# Reviewing a minibinder against the acetylase RimI

The target is the ribosomal protein S18 acetylase RimI from Bacteroidota, possibly a single domain of it. The surface the binder covers is a stretch of β-strands with flanking loops, where aliphatic side chains and prolines lie among aromatic, polar and charged residues. The binder is a helical protein of 85 residues. Every structure and effect described here comes from a structure prediction model, and no binding has been measured.

Target sequence: MKIRAYQSTDQAAVMELLRLNTPTYFAPEESQDLRYYLDNEREYYFVVEENGTVVGCGGFNCADCPPDTAKISWDIFHPDSQGKGLGTALLKYRLEQLQAMGICNVVVRTSQLVYCFYEKLGFKLVYQQPNYWAEGFDLYQMLLILEQTPFDTH

Starting binder: MSKKIVLEEFTPEQLKLYDELVEKVKKFHEKPYTKKEFFEFLKEILEILKKEYPDDPNFIEQAFNEILFIALSEMFKSGNMIDED

At the start, binder helices 2 and 3 lie against the target's strands and an adjoining loop, while the binder's N-terminus reaches a separate aromatic patch. Each round alters the working design, the best binder so far, and is compared with it. All changes are in the binder.

## Round 1: M1Q and F38E

With M1Q and F38E, predicted affinity falls sharply. Binder M1, at the N-terminus, rests against target F26, T110 and W133, and F38 in helix 2 covers target I145. The variant has no reliable placement, so its contacts cannot be read. Both changes put polar groups against largely nonpolar partners, a plausible cost, but their effects cannot be separated. The starting binder remains the working design.

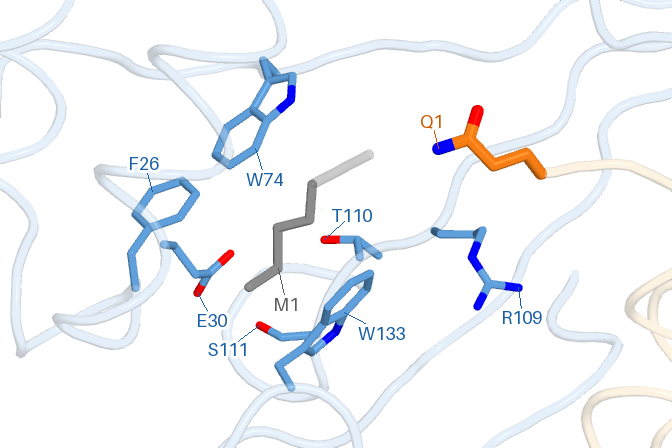
M1Q near target F26, T110 and W133, with the old side chain in gray, the new one in orange and target residues in blue. Each close-up shows one of several predicted models, with close polar atoms joined by dashes; the text counts only contacts that most of the models share.

## Round 2: E61L and S73D

The pair E61L and S73D is predicted to destabilize the complex severely. In helix 3, binder E61 forms a salt bridge with target R109 and lies against Y127 and Y132, while binder S73 touches target P66. The model cannot settle on a pose for the variant. Leucine has no charge to offer the arginine, which may explain the loss, although S73D could contribute. Neither change is kept.

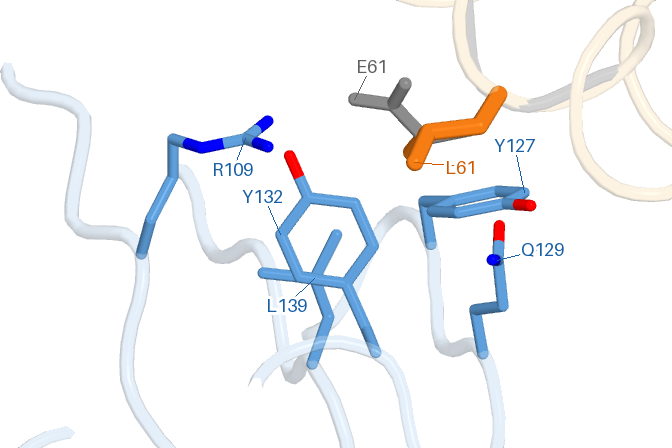
E61L beside target R109, Y127 and Y132.

## Round 3: F39I and E61I

Combining F39I with E61I gives a binder predicted to bind far worse. Binder F39 in helix 2 spreads its ring across target K124, V126, L143 and I145. Isoleucine is smaller and branched, so it probably covers that patch less well, and at position 61 it cannot pair with target R109. No dependable pose emerges to tell these explanations apart, and both changes are dropped.

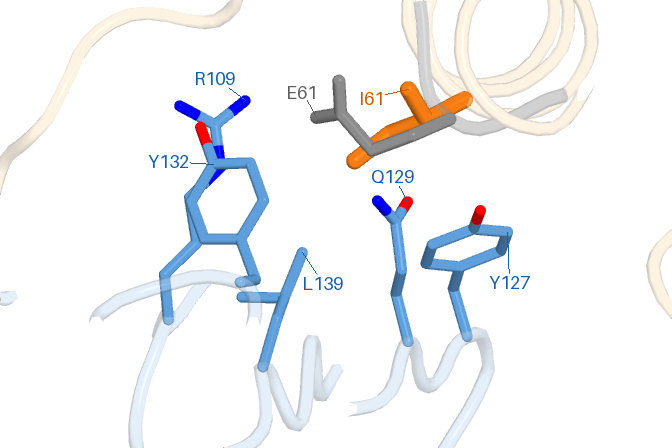
E61I with target R109, Y127 and Y132 around it.

## Round 4: E61D and L68R

After E61D and L68R, predicted affinity decreases steeply, and the binder's position is uncertain. Aspartate preserves the charge at position 61 but shortens its reach. Binder L68 in helix 3 only grazes target V126, Q141 and L143, and arginine would bring a long, charged side chain to that mostly nonpolar spot. Either could be responsible. The working design stays as it is.

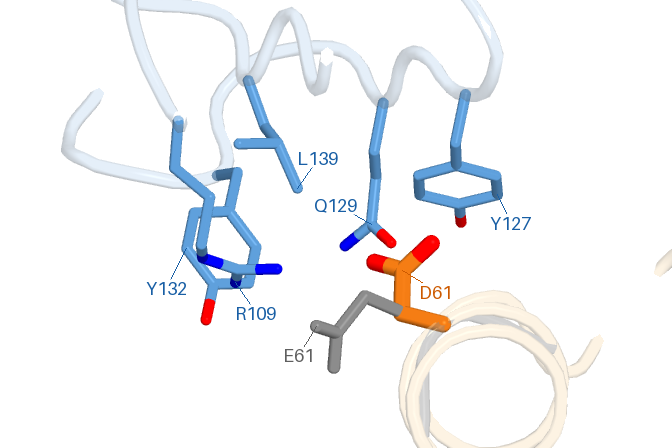
E61D next to target R109, Y127 and Y132.

## Round 5: L42Y and E61Y

A variant carrying L42Y and E61Y is predicted to bind much worse. Binder L42 in helix 2 sits at the edge of contact with target V126 and L143. A tyrosine there may crowd the interface, while one at position 61 gives up the salt bridge to target R109. Without a trustworthy pose these remain inferences. The variant is set aside.

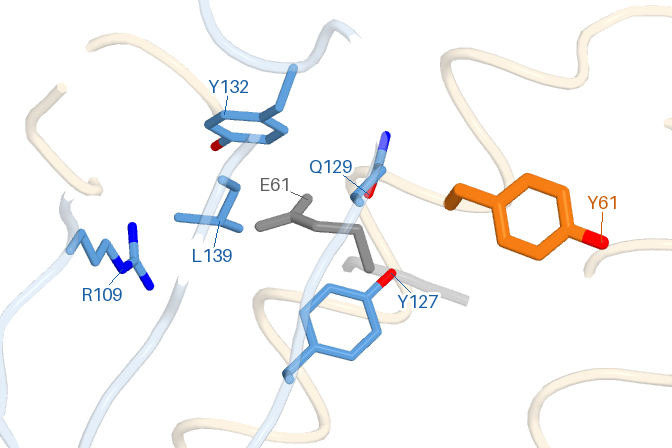
E61Y among target R109, Y127 and Y132.

## Round 6: I5M, L46W and S73V

Together, I5M, L46W and S73V are predicted to destabilize the complex greatly. Binder I5, in the N-terminal loop, has no lasting target contact. L46 in helix 2 leans on target Y127, and binder S73 on target P66. Tryptophan is the largest addition and might not fit beside the tyrosine, but the model offers no firm pose to check this. None of the changes is retained.

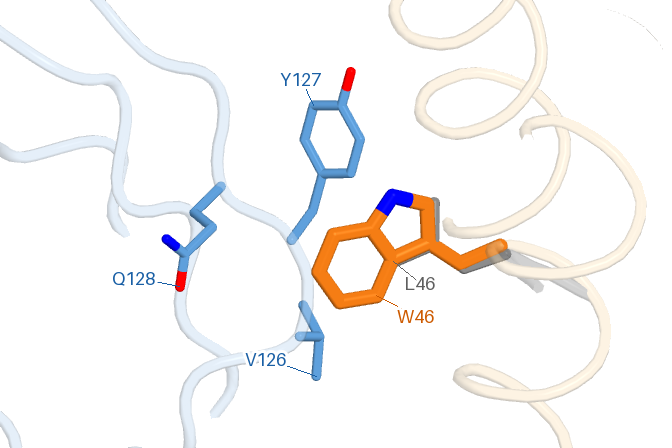
L46W near target V126, Y127 and Q128.

## Round 7: I60Y and E61Q

Predicted affinity falls a long way with I60Y and E61Q, neighbors in helix 3. Binder Y60 lies against target Y127, as the isoleucine does. Q61 still touches target Y127 and Y132 and adds Q129, but the salt bridge to R109 is gone. Since glutamine is nearly the shape of glutamate, this suggests that the charge matters, though the bulkier Y60 may share the blame. The pair is not adopted.

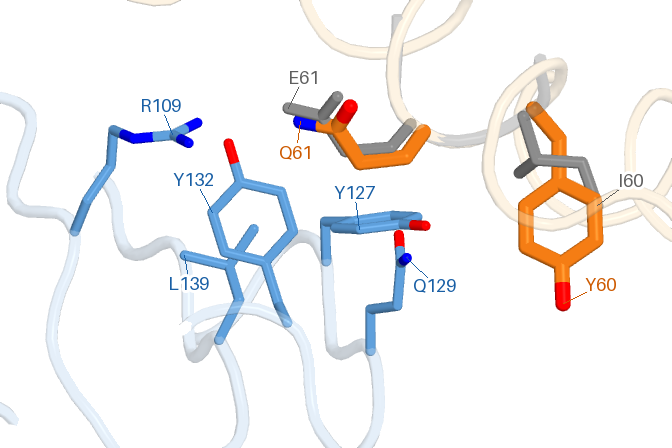
E61Q and I60Y with target R109, Y127, Q129 and Y132.

## Round 8: K3M, K4N and E61L

With K3M, K4N and E61L, the binder is predicted to bind far worse and has no well-defined pose. In the N-terminal loop, binder K3 makes no consistent target contact and K4 only brushes target E41. E61L, shared with round 2, is the likelier cause because it removes the pairing with target R109, but the loss of the lysines is not tested separately. The starting binder is still the working design.

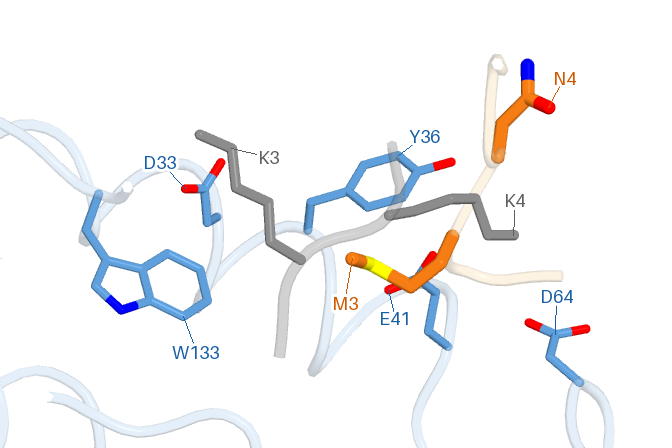
K4N and K3M in the vicinity of target D33, Y36, E41 and W133.

## Round 9: M1R, K50R and D83P

With M1R, K50R and D83P, predicted affinity increases. Like the methionine, binder R1 lies against target F26 and W133. It trades T110 for W74, hydrogen bonds to the backbone of Y25 and forms a salt bridge with E30. Arginine seems to suit this site because it can lie along aromatic rings and still present a charged tip to an acid. Next door, binder S2 gains a hydrogen bond to target W74.

In helix 2, R50 hydrogen bonds to the backbone of target Q128, where the lysine has no stable contact. Position 83, in the C-terminal loop, makes no persistent contact either way. The contacts point to the arginines, but no change is isolated. All three enter the working design.

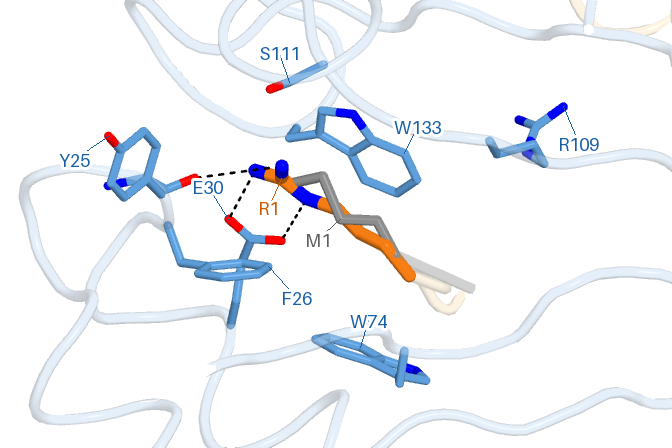
M1R amid target Y25, F26, E30, W74 and W133.

## Round 10: I60L and F69M

The helix 3 changes I60L and F69M are predicted to stabilize the complex. Binder L60 touches target Y127 more lightly than the isoleucine does. M69 keeps the phenylalanine's contact with target P66 but loses K71, and binder L72 now reaches P66 too. A flexible methionine may let the helix settle against this loop, and leucine generally favors helices more than isoleucine, but the contacts alone do not clearly explain the gain. Both changes are carried forward.

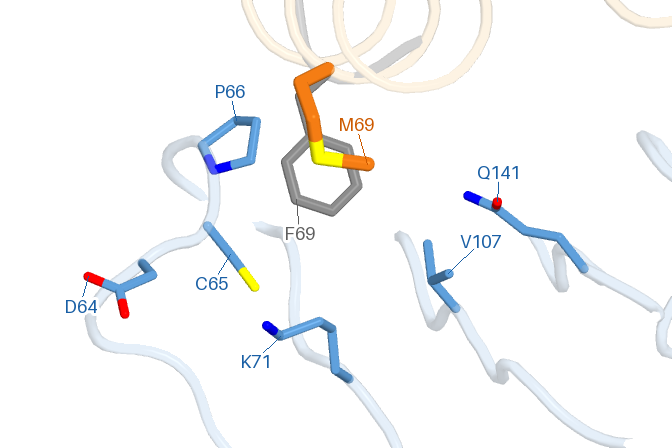
F69M facing target C65, P66 and K71.

## Round 11: L15K, S73K and F76Y

Introducing L15K, S73K and F76Y leaves predicted affinity about the same. Binder position 15, in helix 1, has no regular target contact before or after. In helix 3, K73 touches target P66 as the serine does, and Y76 keeps the ring against target P67 and D68. The added charge and hydroxyl find no new partners, so these positions appear permissive. The working design is unchanged.

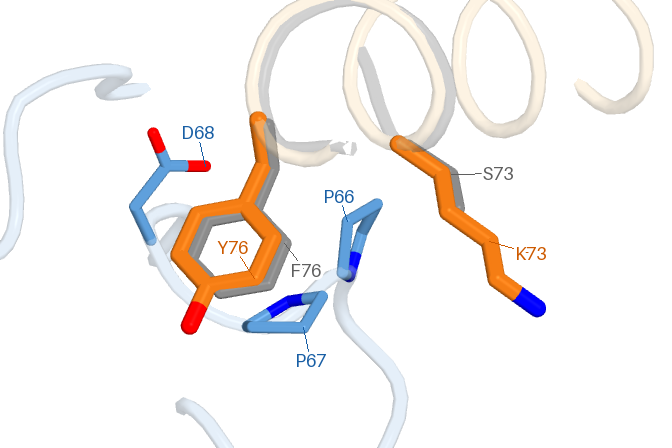
F76Y and S73K along target P66, P67 and D68.

## Round 12: F38V and F64L

F38V with F64L is predicted to destabilize the complex markedly. Binder F38 covers target I145, and F64 in helix 3 sits on target V126 and Y127. Both changes replace a ring with a smaller aliphatic group, probably thinning the hydrophobic contact with the strands. The variant cannot be placed with confidence, and both phenylalanines stay.

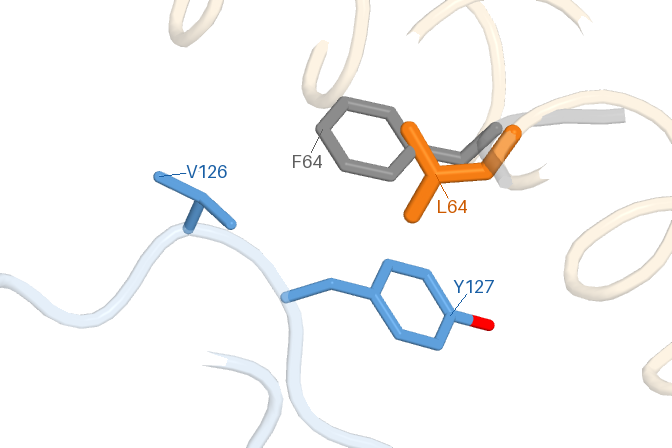
F64L opposite target V126 and Y127.

## Round 13: K35R and N58Y

For K35R and N58Y, predicted affinity is essentially unchanged. In helix 2, binder R35 keeps the lysine's packing against target I145 and the hydrogen bond to its backbone, and adds a salt bridge with E147. In helix 3, Y58 loses the asparagine's faint contact with target Q129. The new salt bridge brings no net gain, perhaps because water competes for such pairs at an interface edge. Neither change is taken up.

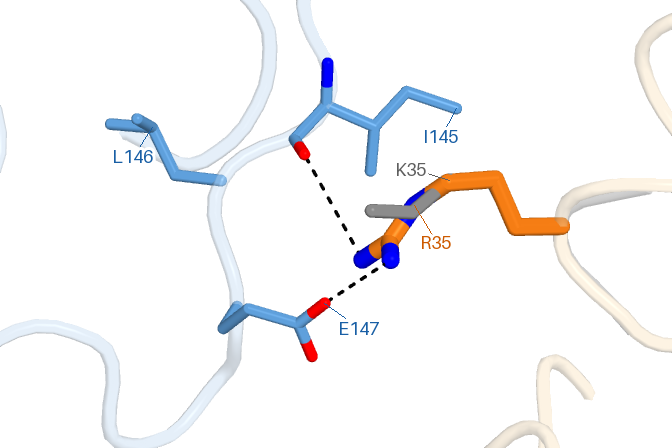
K35R alongside target I145, L146 and E147.

## Round 14: R1W, M69V and M81Y

With R1W, M69V and M81Y, predicted affinity decreases sharply. Binder W1 leaves the arginine's site around target Y25, F26 and E30 and lies against C65, P66 and V107 instead. Binder S2 loses its hydrogen bond to target W74, and K3 loses its hold on target Y132. V69 still touches target P66, and Y81 in the C-terminal loop still touches target I145. The displaced N-terminus is thus the most likely cause, though it is not isolated. The variant is discarded.

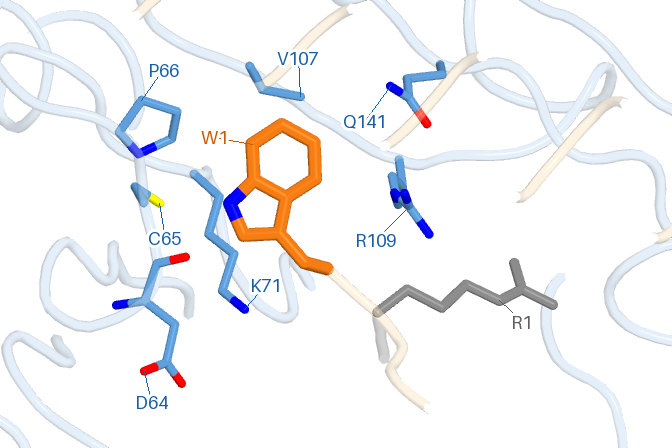
R1W with target C65, P66 and V107.

## Round 15: F38W and L72T

The combination of F38W and L72T is predicted to bind much worse. Binder W38 extends from target I145 to L143. In helix 3, T72 keeps target N105 and hydrogen bonds to T69, but gives up the leucine's contacts with P66 and L143.

The surroundings shift as well. Binder K35 loses its hydrogen bond to the target backbone, M75 takes over from M81 against target I145, and F76 moves from target P67 toward C104. A larger ring beside a smaller, polar residue seems to disturb the fit more than the new contacts can repay. Neither change is kept.

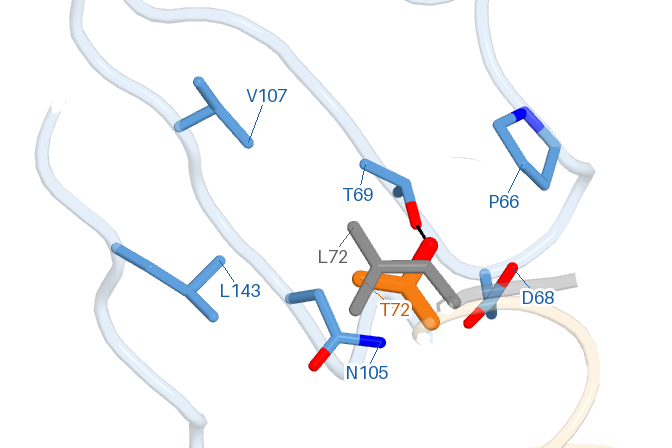
L72T surrounded by target P66, T69, N105 and L143.

## Round 16: F38L and S73E

F38L and S73E make little difference to predicted affinity. Binder L38 only skims target I145, E73 maintains the contact with target P66, and binder L72 slips off that proline. Leucine evidently can stand in for the ring at 38 in this pairing. Position 73 has now accepted both charges, suggesting that its side chain is largely exposed. The working design stands.

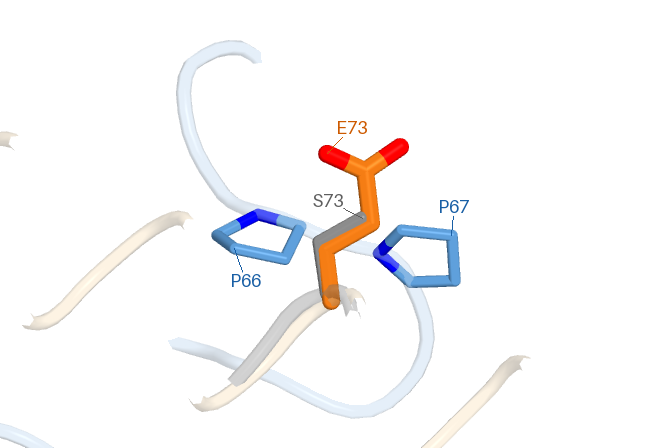
S73E next to target P66 and P67.

## Round 17: S73I and F76H

Predicted affinity holds roughly level with S73I and F76H. Binder I73 touches target P66, like the serine. H76 stays against target P67 and D68 and adds a hydrogen bond to D68, while binder L72 loses target L143. The gain and loss may offset each other, or this loop may simply accept a variety of rings. The changes are not carried forward.

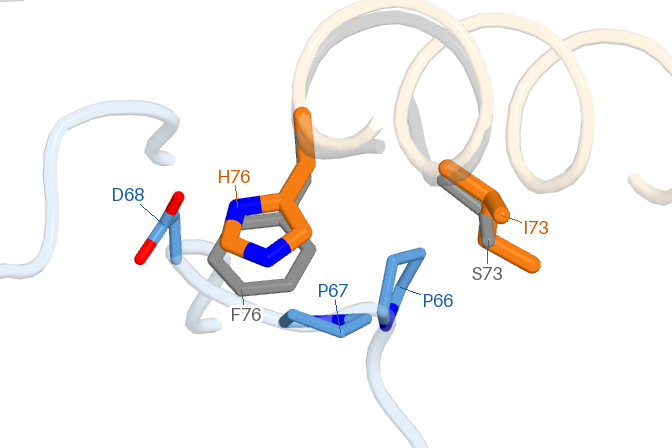
F76H and S73I by target P66, P67 and D68.

## Round 18: F38A and F64L

Pairing F38A with F64L makes predicted affinity fall steeply. Binder A38 no longer reaches target I145, and L64 keeps target Y127 but loses V126. Binder K43, E61 and L68 pick up contacts with target V126, Y132 and Q141, respectively. However, binder S2 and R50 lose their hydrogen bonds, and P57 leaves target Q129. As in round 12, shrinking both rings probably undermines the hydrophobic seat of the helices, with neither tested alone. Both changes are rejected.

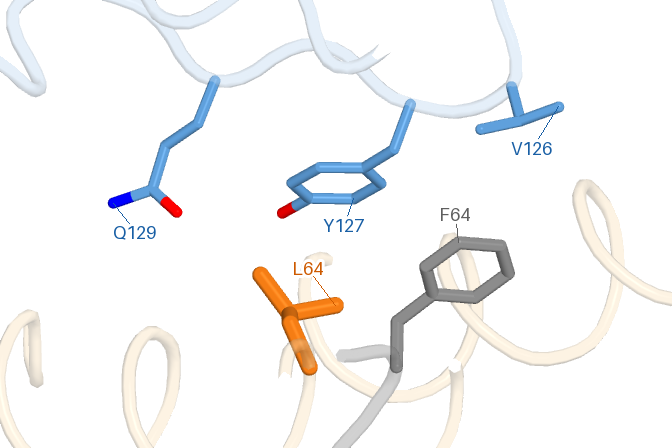
F64L near target V126, Y127 and Q129.

## Round 19: R1N and E61D

With R1N and E61D, the binder is predicted to bind worse. Binder N1 still touches target F26 and W133 but loses W74, the hydrogen bond to Y25 and the salt bridge with E30, although binder S2 now packs against W74. D61 retains the salt bridge with target R109 and the backbone hydrogen bond to Y127. It loses Q129 and gains a hydrogen bond to Y132. Because the acid keeps its main partners, the lost arginine is the more plausible cause. Neither change is adopted.

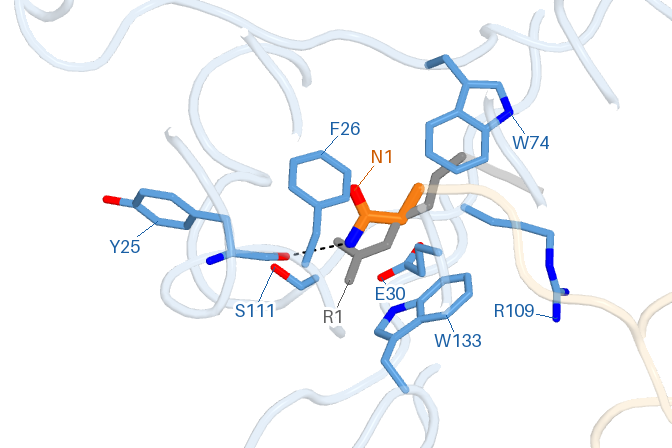
R1N with target Y25, F26, E30, W74 and W133.

## The final design

The best design is the one from round 10, carrying M1R, K50R, I60L, F69M and D83P. It is predicted to bind far better than the starting binder, and its interface is modelled with confidence.

Final binder: RSKKIVLEEFTPEQLKLYDELVEKVKKFHEKPYTKKEFFEFLKEILEILRKEYPDDPNFLEQAFNEILMIALSEMFKSGNMIPED

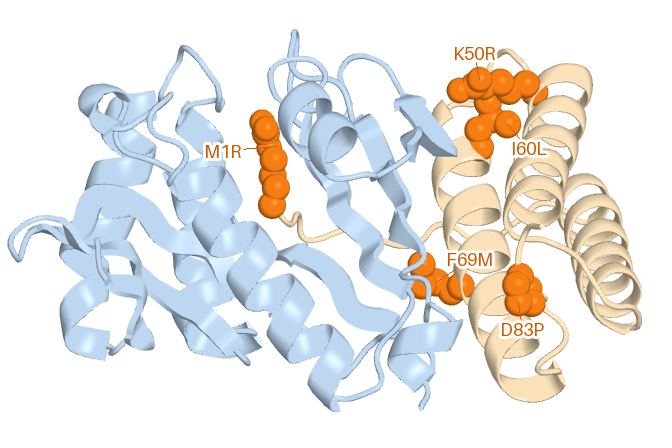
The whole final complex, with the target in pale blue, the binder in pale orange and side chains that differ from the start as orange spheres.

## What this target wants from a binder

The predictions favor an acid at binder position 61, paired with target R109 beside Y127 and Y132. Every variant that removes this charge is predicted to bind far worse, though each carries other changes. Aspartate can keep the salt bridge, but glutamate is the better supported choice.

They also favor arginine at position 1, where it meets both the aromatic patch of target F26, W74 and W133 and the charge of E30. Binder S2 and K3 support this anchor, while K35, R50 and N65 hydrogen bond to target I145, Q128 and Q141.

Across the target's V126, Y127, L143 and I145, the predictions favor substantial hydrophobic side chains: phenylalanine at binder positions 39 and 64, leucine at 46 and 72, and phenylalanine or leucine at 38. Methionine at 69, introduced together with leucine at 60, suits the loop at target P66. Positions 73 and 76 allow more freedom, with lysine, glutamate or isoleucine tolerated at the first and tyrosine or histidine at the second.

On these predictions, avoid neutralizing position 61, replacing R1, shrinking F38 and F64 together, or forcing bulky or polar groups into the hydrophobic center. An extra salt bridge or hydrogen bond at the rim does not by itself promise higher predicted affinity.